# Reading a nanobody interface on a BTB domain

A phenylalanine in a hydrophobic stretch of helix is the landmark of this site on the target, a BTB domain-containing protein from Endopterygota. The binder is a 118-residue nanobody. All structures and outcomes here are predictions, and none comes from an experiment.

Target: MSSQHYCLRWNNYQDNMTSVFHELLQTEAFVDVTLACNDVSLKAHKVVLSACSSYFQKLLMENPCKHPTIIMPQDVCFGDLKFIIDFVYKGEIDVSQAELELSGPE

Starting nanobody: QVQLVESGGGLVQPGGSLRLSCAASGFTSSRYEVNWYRQVPGQGLEWVTSILLIFLPHYADSVKGRFTVSRDNPKSTVSLQMNSLKPEDTGVYYCMALDLGPKPSYHWGQGTQVTVSS

Co-folded model of the target and the binder:
Amino acid sequence: MSSQHYCLRWNNYQDNMTSVFHELLQTEAFVDVTLACNDVSLKAHKVVLSACSSYFQKLLMENPCKHPTIIMPQDVCFGDLKFIIDFVYKGEIDVSQAELELSGPE
Amino acid sequence: QVQLVESGGGLVQPGGSLRLSCAASGFTSSRYEVNWYRQVPGQGLEWVTSILLIFLPHYADSVKGRFTVSRDNPKSTVSLQMNSLKPEDTGVYYCMALDLGPKPSYHWGQGTQVTVSS
Repeated sequence: MSSQHYCLRWNNYQDNMTSVFHELLQTEAFVDVTLACNDVSLKAHKVVLSACSSYFQKLLMENPCKHPTIIMPQDVCFGDLKFIIDFVYKGEIDVSQAELELSGPE
Repeated sequence: QVQLVESGGGLVQPGGSLRLSCAASGFTSSRYEVNWYRQVPGQGLEWVTSILLIFLPHYADSVKGRFTVSRDNPKSTVSLQMNSLKPEDTGVYYCMALDLGPKPSYHWGQGTQVTVSS
């Protein structure tokens, strides 16, 4: 007879984690990297950026400083850094997702 | 005035490849996420892939490993390389840009037909 194992799952784990990380971003709690673009800067978390971007993962692994400042590439500097990073942390933006899908192309 | 124009669709045999292109104009920044959707006749839209700047692209399970999205911000274009095409990939492929500004907005292209059949 094979033994049976059960996997207990924390409901809403992913939503809870992203919500907390986003809150930590907004309050600048536990931040360990500064992103600089033109005349603006934003503090963020190395682990979140590395999980979302192989570019950041490589840069942060190659720069082991406790709180590095990263000059953002021009591709990312087109636009408000704050809104981009906020979207990256949340994985969503309030545009009424149901209307977006139902509206479709023209 | 934002416009998105898809191109590169066509007829291809199963197992073949196509490369779609989405040309964007009228954006003042690269602060937008580009999405590819496809529509099979008689069904709703299906999300295929998303790409934002230098962040990791995301893919629907049905296309992972076969499709690769890439973005060339200086040229304001996004490409979708579709390999190992199957008949179920047949549909009209649309690109959509989600502007991430303080007043989020979205913009659709006109679509390009992809047909996979022998």

Numbering runs sequentially along each chain, with no antibody scheme, making that phenylalanine target Phe87. Each design mutates the template, meaning the best nanobody so far, and is compared with it. The first template has no reliably predicted position on the target.

## Across the three binding loops

L52W+L100M underperforms in silico. It puts a bulky indole in CDR2 and a flexible thioether in CDR3. Neither template nor mutant docks convincingly, so contacts cannot explain the drop.

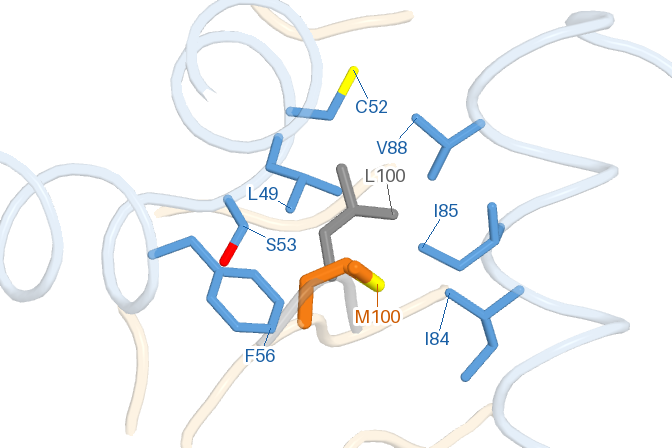
L100M near target Leu49, Phe56 and Ile84, with the old binder overlaid on the new pose, the old side chain gray, the new one orange and target residues blue. Dashes in these pictures mark polar contacts in a single prediction; the text goes by what most predictions agree on, which may be fewer bonds.

S29Q+L52P+L100N is also expected to hurt. CDR1 gains a longer polar side chain, while CDR2 and CDR3 each lose a leucine. Proline may restrict the CDR2 backbone, but placement remains uncertain and the mutations cannot be separated.

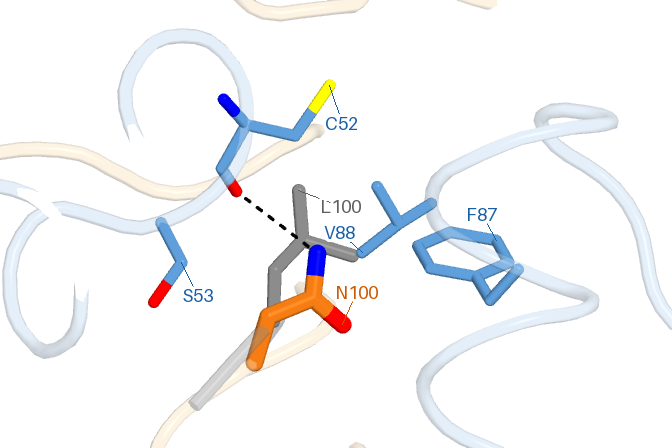
L100N in overlay, near target Cys52, Ser53, Phe87 and Val88.

With Y106E, predicted affinity is lower. An aromatic ring in CDR3 gives way to a carboxylate, though no dependable complex shows what is lost.

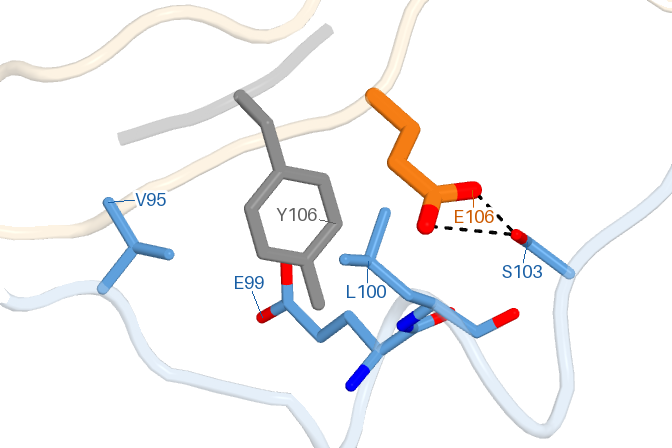
Y106E beside target Val95, Glu99, Leu100 and Ser103.

R31Y+L56M is disfavored by the calculation. It removes a positive charge from CDR1 and makes a CDR2 side chain more flexible. The docking stays unresolved, as does the cause.

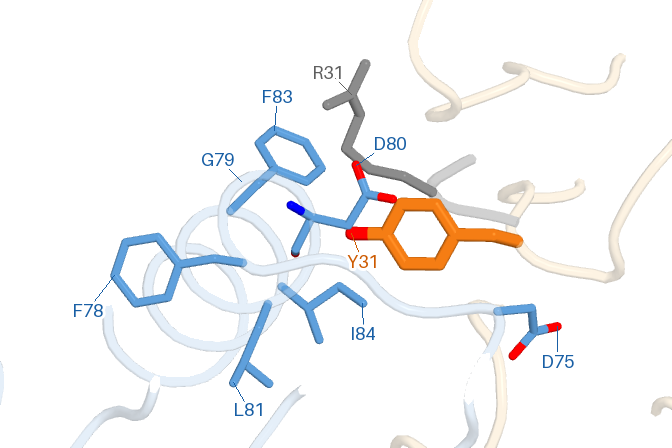
R31Y with target Asp75, Asp80 and Phe83.

L53I+L100N+Y106D is expected to reduce affinity. Alongside a conservative CDR2 swap, CDR3 becomes much more polar. Losing hydrophobic surface could matter, but there are no trustworthy contacts to check.

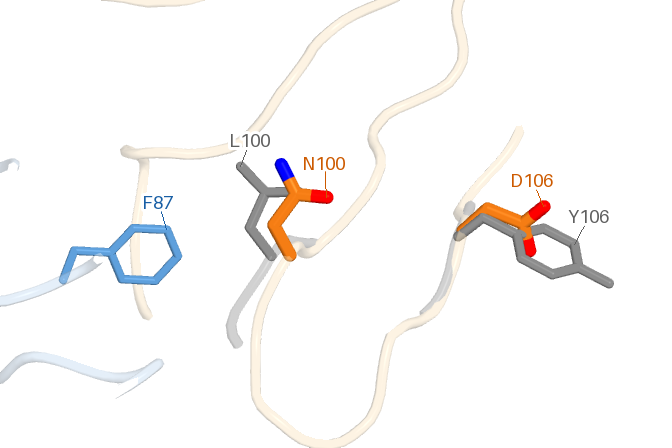
L100N and Y106D in overlay, with target Phe87.

L56A underperforms the template in silico. Trimming this CDR2 leucine to a methyl removes bulk without adding a hydrogen-bonding group, and the nanobody still finds no settled position.

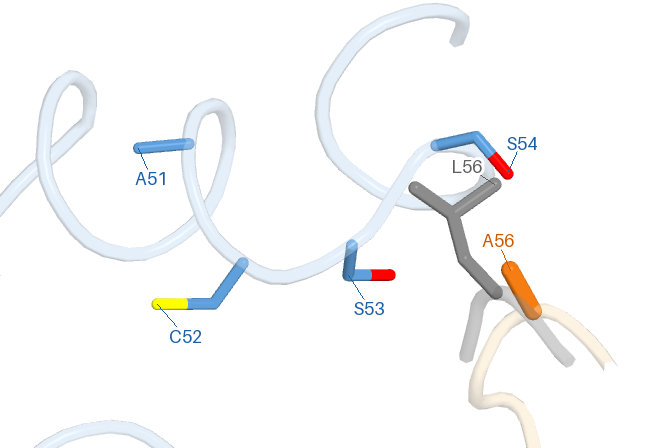
L56A beside target Ala51, Cys52, Ser53 and Ser54.

For L98F+P102S, predicted affinity is again lower. CDR3 gains a ring and loses a backbone constraint. A looser loop is one possible reason, which the uncertain structure cannot confirm.

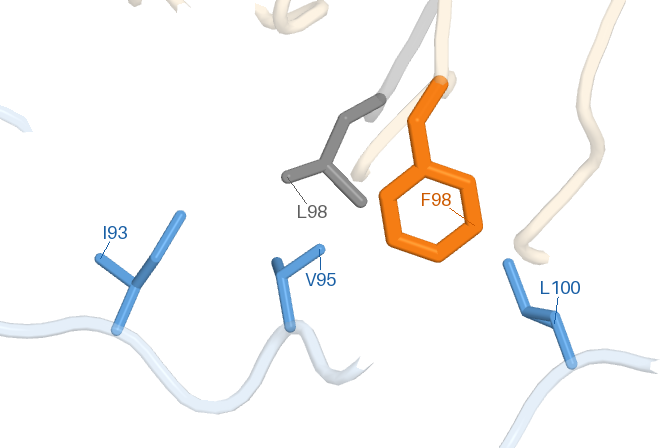
L98F near target Ile93, Val95 and Leu100.

L52I+L53W+Y106R is expected to hurt. It adds bulk to CDR2 and positive charge to CDR3, with no credible interface to interpret. The starting sequence remains the template.

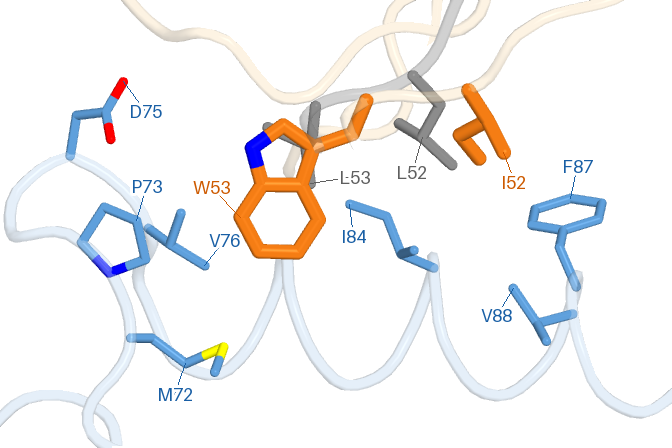
L52I and L53W with target Met72, Pro73, Ile84 and Phe87.

H58N+D99N outperforms the template in silico and replaces it. The nanobody now has a defined position, yet neither Asn58 in CDR2 nor Asn99 in CDR3 consistently touches the target. The benefit may be indirect, through loop shape or less negative charge facing an acidic target, and neither mutation can take the credit alone.

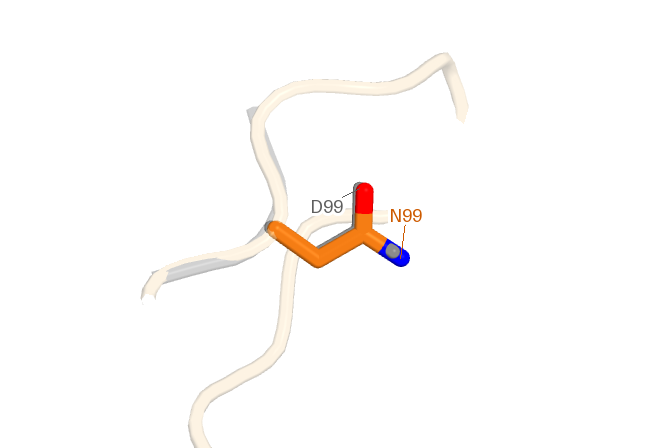
D99N in overlay, with no target residue close enough to draw.

## CDR1 and the region around target Asp80

R31Y, now on its own, is strongly disfavored by the calculation. In the template, binder Arg31 forms a salt bridge with target Asp80, hydrogen-bonds to the backbone of target Gly79 and lies against target Phe83. With tyrosine, the model can no longer place the nanobody reliably. A ring could supply packing but cannot replace the charge, which suggests the salt bridge helps anchor CDR1.

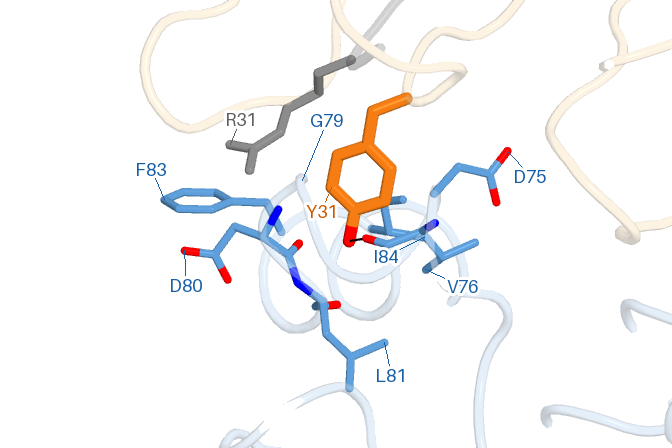
R31Y among target Gly79, Asp80, Phe83 and Ile84.

S30N+P104V is expected to enhance affinity, and both mutations carry forward. In CDR1, the hydrogen bond from Ser30 to target Asp80 gives way to a glancing contact from asparagine. In CDR3, Val104 keeps proline's contact with target Val95 and also reaches target Leu100.

Elsewhere, binder Trp108 meets target Ser103, while binder Leu52 and Leu56 lose target Phe83 and Val88, respectively. Better hydrophobic packing by CDR3 plausibly outweighs the losses, although neither mutation is tested alone.

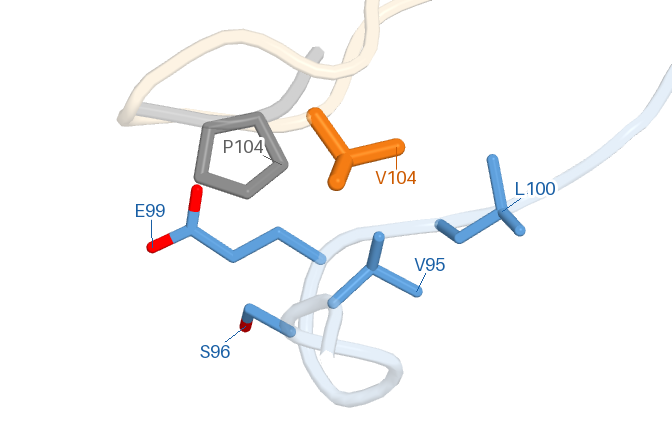
P104V beside target Val95, Ser96, Glu99 and Leu100.

## CDR2 and the patch around target Ser53

S29H+I54F+L56N is favored by the calculation and becomes the template. Binder Ile54 touches target Tyr55 and Pro73; the larger Phe54 keeps these, extends to target Phe56, Met72 and Val76, and hydrogen-bonds through its backbone to target Ser53. A broad ring seems well suited to this aromatic and aliphatic patch.

Binder Leu56 rests against target Ser53, Ile84 and Phe87. Asn56 instead lies along target Cys52 and Ser53, making a main-chain hydrogen bond with that cysteine and bonding to the backbone and side chain of target Ser54. Its small amide fits these polar partners.

The whole nanobody shifts too. Its His29 grazes target Asp80, where Ser29 has no stable partner, and its Asn30 gains hydrogen bonds to target Asp80 and the backbone of target Asp75. Binder Arg31 loses its bond to target Gly79, and binder Leu53 leaves target Asp80 and Ile84. The gain belongs to the combination.

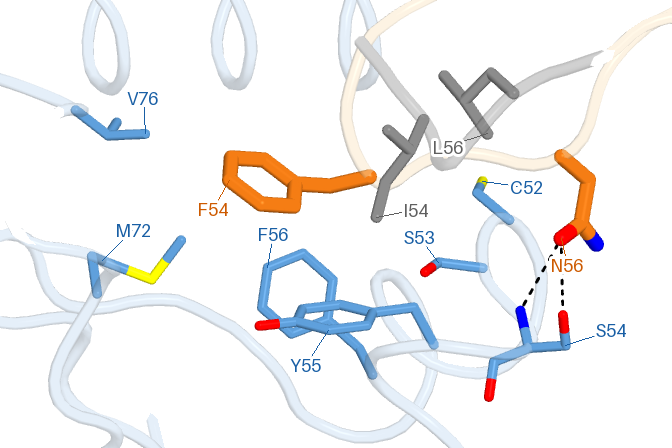
I54F and L56N in overlay, with target Cys52 through Phe56, Met72 and Val76.

With H29D+F54V+N56L, predicted affinity is far lower, and the docking becomes uncertain. Valine probably cannot span the patch that binder Phe54 covers, leucine lacks the amide of binder Asn56, and binder Asp29 could repel target Asp80. Earlier templates dock with Leu56, so its return may not be the whole explanation.

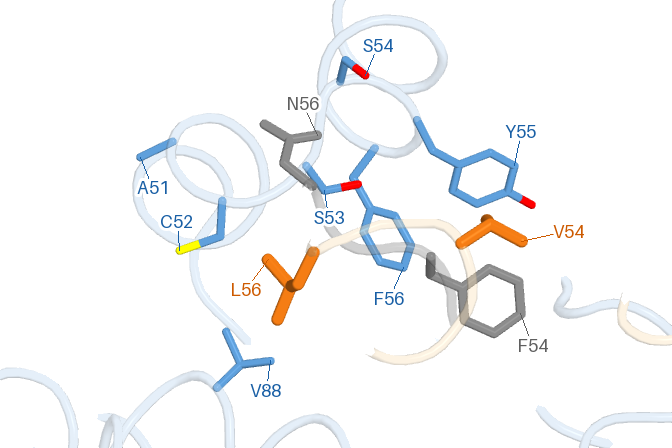
F54V and N56L laid onto the earlier pose, near target Cys52, Ser54, Tyr55 and Phe56.

## The helix face at target Phe87

E33L outperforms the template in silico by a wide margin and is kept. Both side chains at this CDR1 position sit against target Phe87, so the partner stays the same while the chemistry changes. Glutamate likely pays to shed water beside the nonpolar ring, whereas leucine offers a matching hydrophobic surface. Binder Arg31 also gains packing against target Gly79 and Ile84, and binder Tyr106 reaches target Ala98.

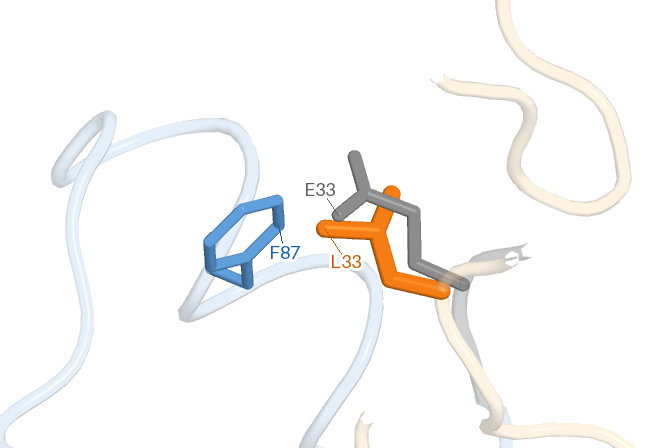
E33L next to target Phe87.

## CDR3 and the target strand

Y106E on this template is expected to reduce affinity sharply. Binder Tyr106 lies across target Ala98, Glu99 and Leu100, with main-chain hydrogen bonds to target Glu99 and Glu101. The replacement only brushes those glutamates, and the backbone pairing disappears. Binder Arg31 and Val104 also lose target Gly79 and Ala98, respectively. Lost packing and charge repulsion may contribute, at least in this sequence context.

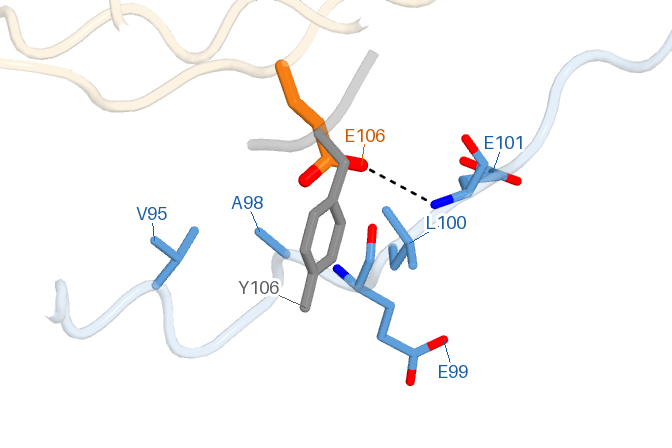
Y106E with target Ala98, Glu99, Leu100 and Glu101.

V34I+Y106E leaves predicted affinity about unchanged, so the template stays. Binder position 34, in CDR1, has no lasting target contact as either valine or isoleucine. Binder Glu106 again lacks tyrosine's packing and backbone pairing, and only skims target Glu101, Leu102 and Ser103.

New contacts join binder Leu45, Leu53 and Lys75 to target Pro105, Ile84 and Asp75, respectively, while binder Val104 loses target Ala98 and binder His107 loses its packing against target Glu101. Ile34 may adjust the nanobody's core enough to allow compensation elsewhere. The cost of losing Tyr106 therefore appears to depend on context.

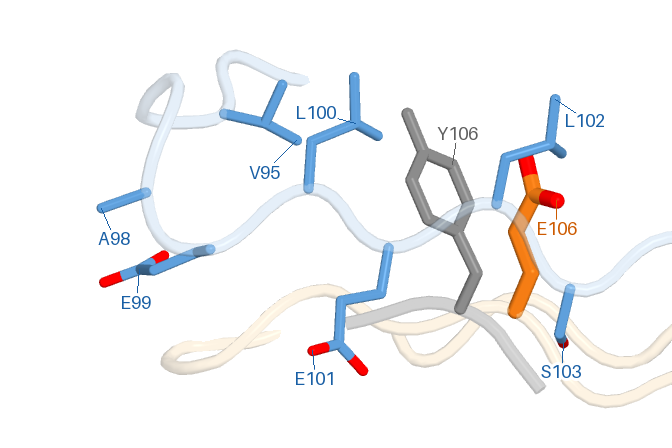
Y106E alongside target Val95 and Ala98 through Ser103.

## The whole interface

The best design is the template produced by E33L, carrying S29H+S30N+E33L+I54F+L56N+H58N+D99N+P104V. It far outperforms the starting nanobody in silico, and its interface is predicted with confidence.

Final nanobody: QVQLVESGGGLVQPGGSLRLSCAASGFTHNRYLVNWYRQVPGQGLEWVTSILLFFNPNYADSVKGRFTVSRDNPKSTVSLQMNSLKPEDTGVYYCMALNLGPKVSYHWGQGTQVTVSS

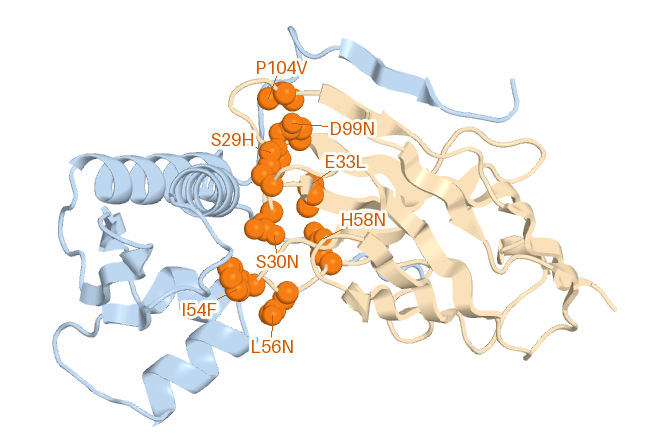
The final complex, with the target pale blue, the binder pale orange and side chains that differ from the start as orange spheres.

The predictions favor a hydrophobic center over the target helix bearing Phe83, Ile84 and Phe87. Binder Leu33, Leu52 and Leu100 surround target Phe87, binder Pro102 meets target Phe83, and binder Phe55 nestles among target Leu49, Phe56, Ile84 and Val88. Beside it, the ring of binder Phe54 covers the patch around target Tyr55 and Met72.

At the edges, they favor matched polar groups: a positive Arg31 and a hydrogen-bonding Asn30 on the binder facing target Asp80, and a small amide at binder position 56 facing target Ser54. Along the target strand, binder Tyr106 supplies aromatic packing and backbone pairing, flanked by nonpolar Val104 and by His107, which hydrogen-bonds to target Glu101.

The calculations argue against glutamate at binder position 33, tyrosine in place of Arg31, and the combination H29D+F54V+N56L. An acid at binder position 106 is also best avoided, since designs carrying one at most match their template in silico.